Our target is ribonuclease Z from Flavobacteriaceae, with this sequence: MEIIKEESYYHLIPEVNNKMSPDESLANFMDSFKKNYANFKKINLILDFSNIINIDLNKILLFSPISEAHKSNNKSFVIVCSGIEFDQVPDEIVVVPTLKEAEDIIEIEDIERDLGI

Our starting nanobody, numbered straight along its chain, is this: EVQLVESGGGLVQAGDSLRLSCTASGRTVSTYPVAWFRQAPGKEREFVSVIFLKFGITDYADSVRGRFSISADSAKNTVYLQMNSLKPEDTAVYYCAVGDDRAILFFREAEDYDHWGQGTQVTVSS

In silico complex, binder last:
């Protein structure tokens, strides 16, 4: 798992190579994310799956419980993913097709938190 | 008090099917994750399957995917494991476990679960 620390969020990226299937790459990311989550509790998160081909929606939904908990602690939790049926994603988990949209969501949510709305 | 009671184990032949049941009290299967683990003689306990109805989650170990199916009946507060195409390698004591409704990550580790049933024996003969 690659961690890029930005001013207002951490950008988390799965490690992908030709010797790993998409499912293996995601499984390795999930293991690393679980082990490091204590360090992420107080920062906005972008989980960027754009480098994983044909990601299964059911695998994204495994993040729904931690997404809810993270947001209840007043921090953003956004998944970047393409190639899924966005109308099938539950409203409770924020999934967007591009990093730019994820950054825009975090910016809006930070402003709303600062204003108390 | 949280309690889990497994049932439905037995002795079967390879290729047969069994359905395990786990009835919970003290926690609802509609809002808490419920998993099946198994332990073969001389082996460590391993993850089999999980259902977390609140979030629409089901997941399976690779060794059982496509053969086993997990489901729940909220009215009976019961989780089922339908085990098809059973193999001698599926021989184990099967335990159900229930976790906290908090942020349990990915649900595959025994440490993610704080209450366990007593287990039900499944034996698959060749």
């Amino acid at each position: 798992m690659e961690i890029i620390k930005e001013e207002s969020y951490y950008h988390l990226i799965p490690e992908v190579n030709n010797k790993m299937s998409p499912d293996e790459s995601l499984a390795n990311f999930m293991d690393s994310f679980k082990k490091n989550y204590a360090n992420f509790k107080k920062i906005n998160l972008i989980l960027d799956f754009s480098n994983i081909i044909n990601i299964d929606l059911n695998k994204i939904l495994l993040f729904s419980p931690i997404s809810e908990a993270h947001k209840s602690n007043n921090k953003s939790f956004v998944i970047v993913c393409s190639g899924i049926e966005f109308d099938q994603v539950p409203d409770e988990i924020v999934v967007v097709p591009t990093l730019k949209e994820a950054e825009d969501i975090i910016e809006i949510e930070d402003i709303e938190r600062d204003l108390g709305i | 008090e949280v309690q889990l009671v497994e049932s439905g184990g037995g002795l079967v032949q390879a290729g047969d099917s069994l359905r395990l049941s786990c009835t919970a009290s003290g926690r609802t299967v509609s809002t808490y994750p419920v998993a099946w683990f198994r332990q073969a003689p001389g082996k460590e306990r391993e993850f089999v399957s999980v259902i977390f109805l609140k979030f629409g989650i089901t997941d399976y170990a690779d060794s059982v995917r496509g053969r086993f199916s997990i489901s729940a009946d909220s009215a009976k507060n019961t989780v089922y494991l339908q085990m098809n195409s059973l193999k001698p390698e599926d021989t184990a004591v099967y335990y159900c476990a229930v976790g906290d409704d908090r942020a349990i990550l990915f649900f595959r580790e025994a440490e993610d679960y704080d209450h366990w049933g007593q287990g039900t024996q499944v034996t698959v003969s060749s």

Every structure and outcome here is computed rather than measured, with each change judged by how a prediction model rates the interface.

The first mutant is F106H/D112E, both in the nanobody's CDR3. F106 nestles among the target's M30, F33, K34, L62 and F63, and D112 forms a salt bridge with that same K34. The pair is predicted to weaken binding greatly, and the model can no longer place the nanobody reliably. Polar histidine probably suits such a greasy patch poorly, though the longer acid may matter too. The starting sequence remains our working design.

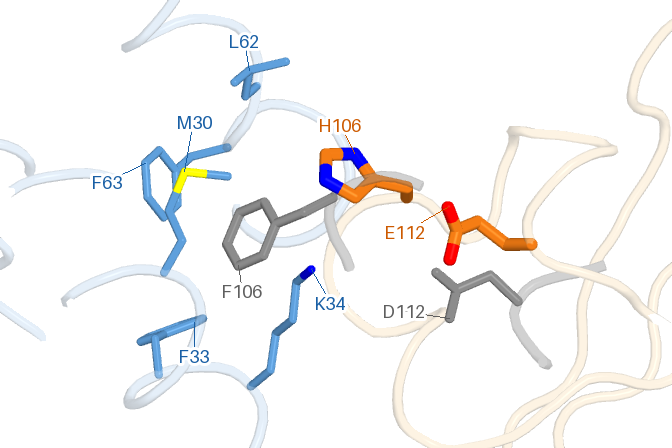
F106H/D112E beside target M30, F33, K34, L62 and F63, with old side chains gray, new ones orange and target residues blue. Here and below, any dashes link polar atoms that lie close in one sampled model; the text goes by what most predictions agree on, which may be fewer bonds.

Next comes F52W/D59T/A103I/D112T. In CDR2, F52 rests on target P65 and D59 grazes L62. In CDR3, A103 brushes target P65 and I66, and D112 pairs with K34. This mutant ranks far worse, with no dependable binding geometry. Crowding around P65 and loss of the salt bridge are both plausible causes.

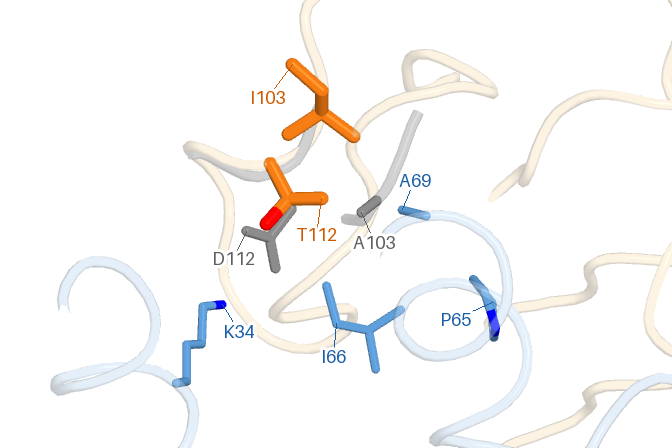
A103I/D112T overlaid on the working design's pose, with target K34, P65, I66 and A69.

Now consider F55M/I57L/D59L/L105Y. On the target, F55 covers S64, P65 and E68, I57 meets L61, L62 and P65, D59 skims L62, and L105 leans on K34 and I66. The combination is expected to reduce affinity sharply. No trustworthy complex emerges, although the replacements are largely hydrophobic, which suggests that shape matters here as well as greasiness.

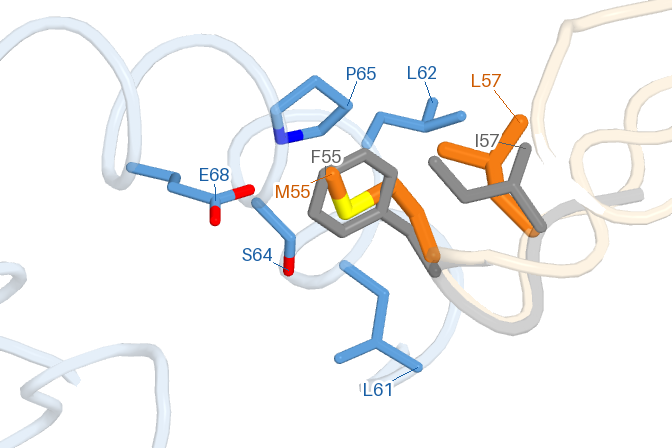
F55M/I57L overlaid on the working design's pose, with target L61, L62, S64, P65 and E68.

In F52Q/I57W/F107V/E109Y, the first three substitutions replace residues that touch target P65, while E109 only just reaches target K34. The result is far inferior by the score, and its placement is uncertain. Proline rings sit well against aromatic and other nonpolar groups, so reshaping so much of P65's surroundings may spoil the fit.

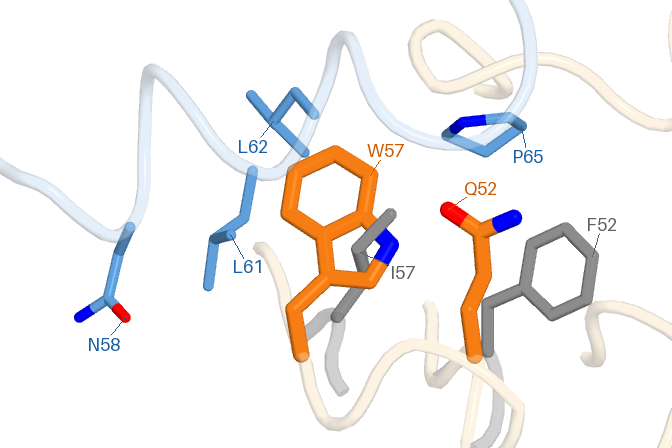
F52Q/I57W overlaid on the working design's pose, with target N58, L61, L62 and P65.

F55M/I57R/D59L/L105T returns to the CDR2 residues lying along the target from L61 to E68, and to the CDR3 leucine against target K34 and I66. Predicted binding is much weaker, with no convincing arrangement of the chains. A charge beside the target's leucines could be costly, as could the shorter side chain at 105, but we cannot separate the effects.

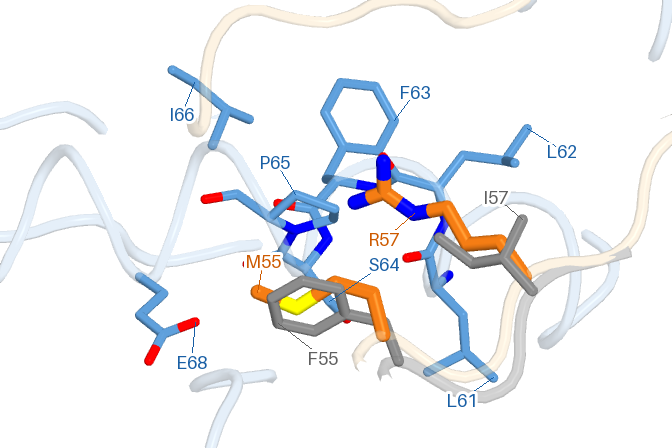
F55M/I57R overlaid on the working design's pose, with target L61 through I66 and E68.

Take F55Y/E111S. F55 lies over target S64, P65 and E68, whereas E111 has no consistent partner. This mutant is expected to enhance affinity, and it becomes the working design. The tyrosine keeps the ring's contacts and adds a hydrogen bond to E68, while the nanobody's D59 settles against target L62. The added hydroxyl is the likeliest explanation, although removing the charge at 111 may contribute.

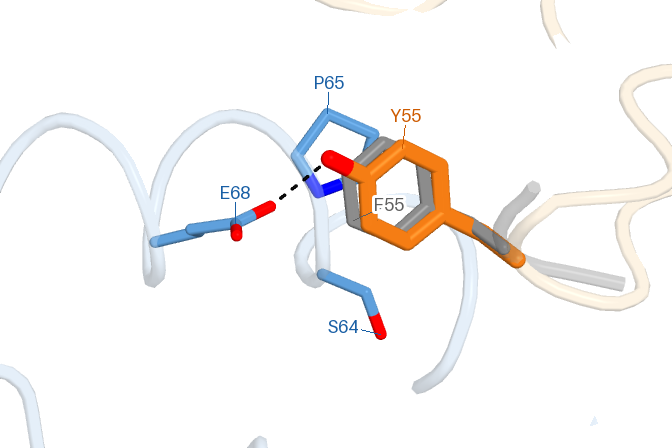
F55Y with target S64, P65 and E68.

On that background we have R102P/I104L/F107G/S111E. I104 contacts target I66 and F107 contacts P65, while R102 and S111 make no lasting contact. It ranks worse and is set aside. P102 and L104 merely brush P65, and G107 loses touch with the target. Elsewhere, the nanobody's F106 leaves target K34, and its K54 gains a salt bridge to target E68. Looser CDR3 packing may outweigh that gain, but no single substitution can be blamed.

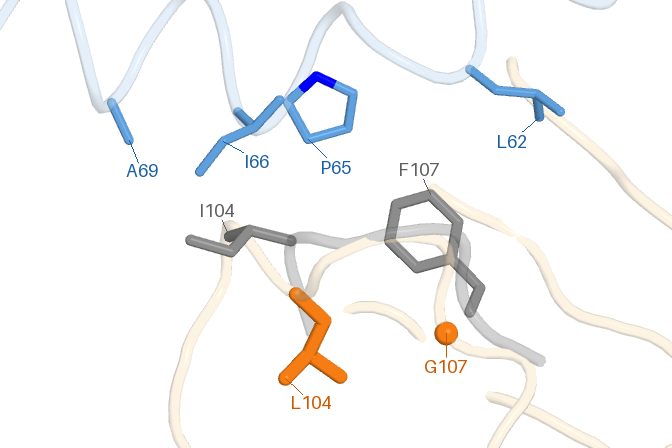
I104L/F107G with target L62, P65, I66 and A69.

Y55D/I104V changes the tyrosine bonded to target E68 and the isoleucine against target I66. It is predicted to weaken binding severely, and the model finds no reliable way to dock it. Aspartate removes the ring from P65 and would bring a negative charge near E68, so it is the more obvious suspect.

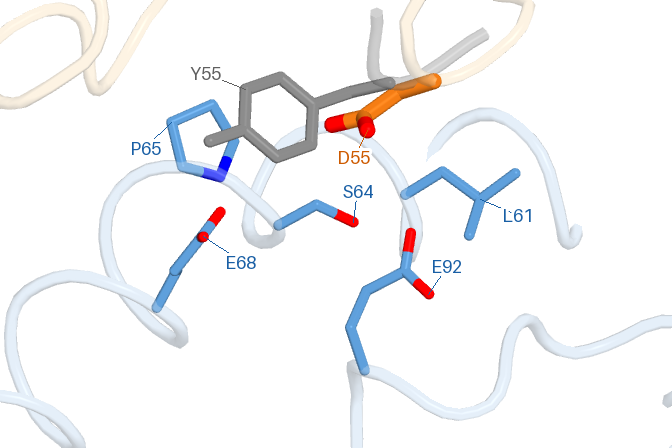
Y55D with target L61, S64, P65, E68 and E92.

Then there is A103S/R108Y. A103 has no regular contact in the working design, and R108 sits near the target's K59. The mutant is superior by the score, so both substitutions are carried forward. Y108 now lies against target M30, S103 has no stable partner, and D59 gives up its packing with target L62. The benefit probably comes from exchanging repulsion between positive charges for a nonpolar contact.

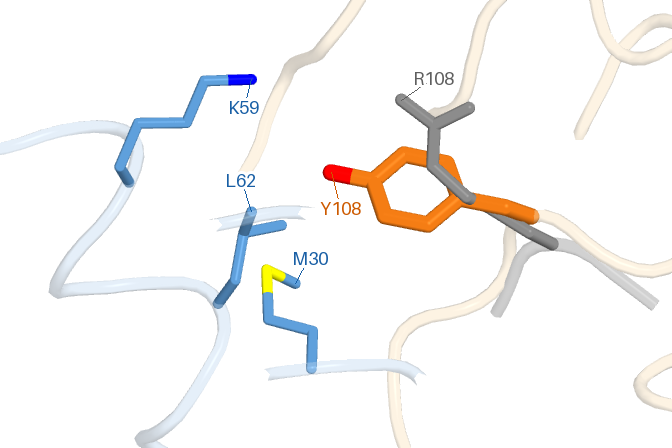
R108Y with target M30, K59 and L62.

We move to G56R/L105T/F106E/D112E. On the target, G56 grazes L61, and L105 contacts F33, K34, Y37 and I66, with a backbone hydrogen bond to K34. F106 fills the patch around M30 and F63, and D112 pairs with K34. Expected affinity falls steeply, leaving no credible complex to inspect. Burying a charge at 106 while shrinking its neighbor would plausibly undo the hydrophobic center of the interface.

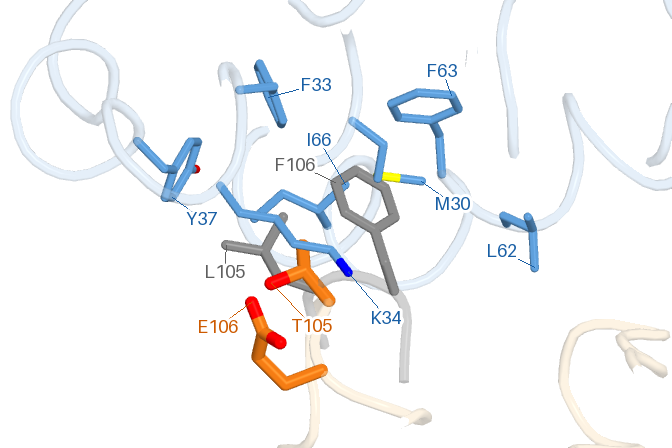
L105T/F106E with target M30, F33, K34, Y37, L62, F63 and I66.

Y55I/Y108I replaces both acquired tyrosines, one over target S64, P65 and E68, the other against target M30. It ranks far worse than the working design, and its orientation is unresolved. Isoleucine is hydrophobic, but it offers neither a flat ring nor a hydroxyl for E68, which may account for the drop.

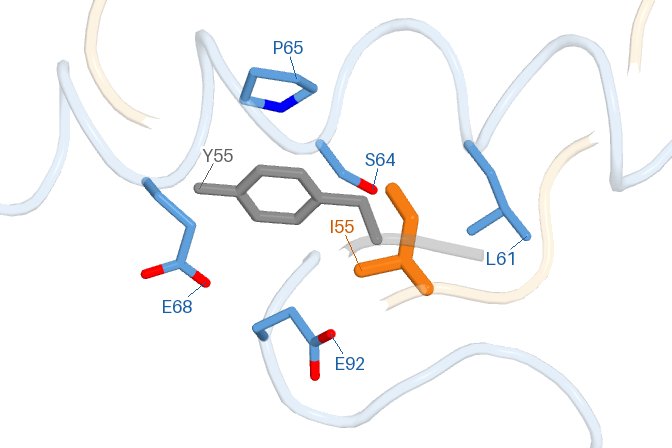
Y55I with target L61, S64, P65, E68 and E92.

Now look at S30R/G99S/D100N/F107G. Of the old residues, only F107 steadily touches the target, at P65. S30 is in CDR1, and G99 and D100 lie early in CDR3. The set is predicted to strengthen binding, and all four enter the working design. None of the new residues makes a persistent contact. The nanobody's S103 gains packing against target P65, while I57 loses P65 and I104 loses both P65 and I66. These contacts do not explain the gain, and a shift in loop shape or overall charge is only a guess.

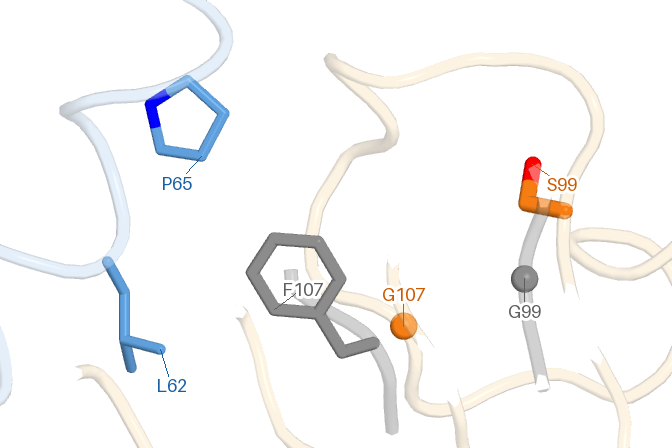
G99S/F107G with target L62 and P65.

Y55W/S103G alters the ring over target S64, P65 and E68, along with the serine now resting on target P65 and I66. It is inferior by the score, and we keep neither substitution. Tryptophan preserves the tyrosine's contacts, including a hydrogen bond to E68, but glycine only skims P65 and I66. Lost packing at 103 is a reasonable explanation, though the larger ring may have its own cost.

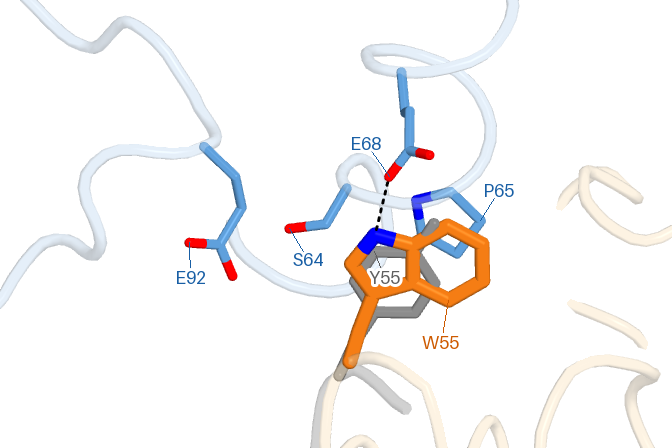
Y55W with target S64, P65, E68 and E92.

In K54R/Y55G/I57V/S103R, the old K54 and Y55 hold target E68 by a salt bridge and a hydrogen bond. I57 lies against target L61 and L62, and S103 against P65 and I66. This mutant is expected to reduce affinity greatly, and the model cannot position it with confidence. It likely strips packing from CDR2 while forcing a long, charged side chain into a small space at 103.

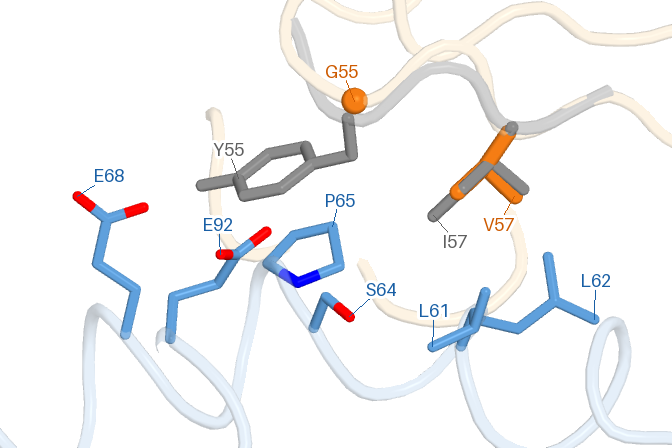
Y55G/I57V overlaid on the working design's pose, with target L61, L62, S64, P65, E68 and E92.

Consider Y55E/E109Y. Y55 spans target S64, P65 and E68, and E109 forms a salt bridge with target K34 while lying near the like-charged D31. The mutant ranks far worse. Y109 hydrogen-bonds to D31 and leans on K34, but E55 retains only P65. The salt bridge from the nanobody's K54 to E68 disappears, as does the backbone bond from its L105 to K34. Losing the ring and setting an acid near E68 probably outweighs whatever Y109 offers.

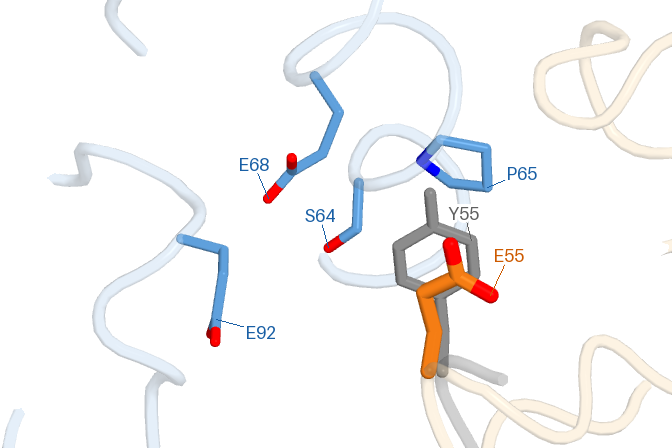
Y55E with target S64, P65, E68 and E92.

S103D/F106Y changes the serine on target P65 and I66 and the phenylalanine among target M30, L62 and F63. Binding is predicted to weaken markedly, with no well-defined complex. Both substitutions would press extra oxygen atoms against nonpolar surface, where shedding water is costly, and either could be responsible.

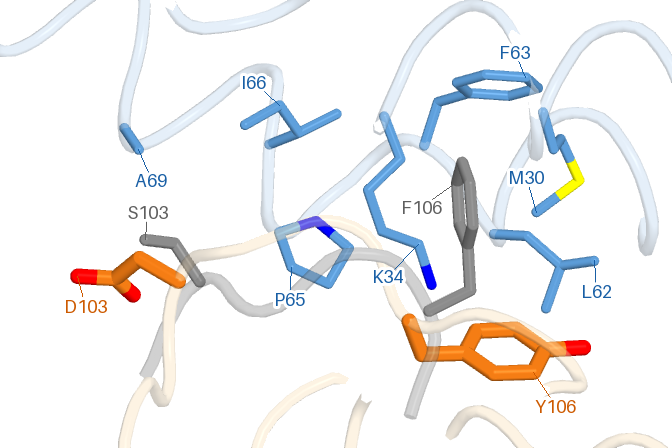
S103D/F106Y with target M30, K34, L62, F63, P65, I66 and A69.

The best design overall therefore carries S30R/F55Y/G99S/D100N/A103S/F107G/R108Y/E111S. It ranks far better than the start, and its interface is modelled with confidence. Here is its sequence: EVQLVESGGGLVQAGDSLRLSCTASGRTVRTYPVAWFRQAPGKEREFVSVIFLKYGITDYADSVRGRFSISADSAKNTVYLQMNSLKPEDTAVYYCAVSNDRSILFGYEASDYDHWGQGTQVTVSS

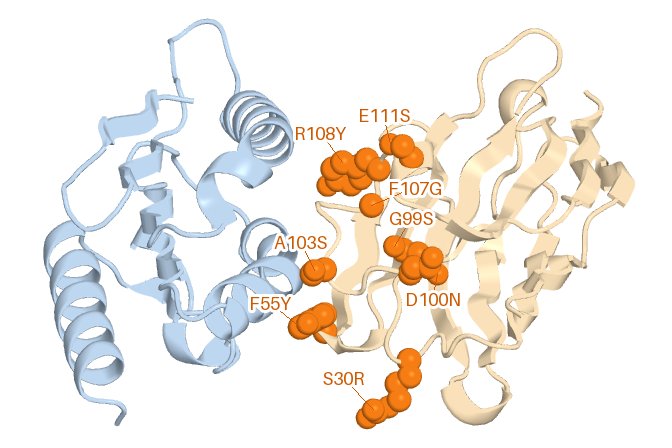
The whole final complex, with the target pale blue, the nanobody pale orange and side chains that differ from the start as orange spheres.

So what does this target want from a binder? The predictions favor well-fitted nonpolar side chains on its helices, with polar partners around them. In CDR3, that means leucine at 105 against target F33, K34, Y37 and I66, and phenylalanine at 106 against M30, L62 and F63. They also favor a design with a small serine at 103 beside target P65 and I66, and tyrosine at 108 on M30, in place of an arginine near K59. The ring at 107 is dispensable, at least alongside the substitutions that accompany its removal.

In CDR2, the favored arrangement puts F52 on target P65, I57 on L61 and L62, and an aromatic residue at 55, preferably tyrosine, covering P65 while hydrogen-bonding to E68. Complementary charges complete the modelled interface: the nanobody's K54 meets target E68, its D59 meets K59, and its E109 and D112 meet K34.

The predictions disfavor designs that lose the ring or add an acid at 55, make 106 more polar, put bulk or charge at 103, or replace F52, I57, L105 or D112. Since every mutant combines substitutions, these preferences are firmest where several mutants agree, as they do at 55 and 106.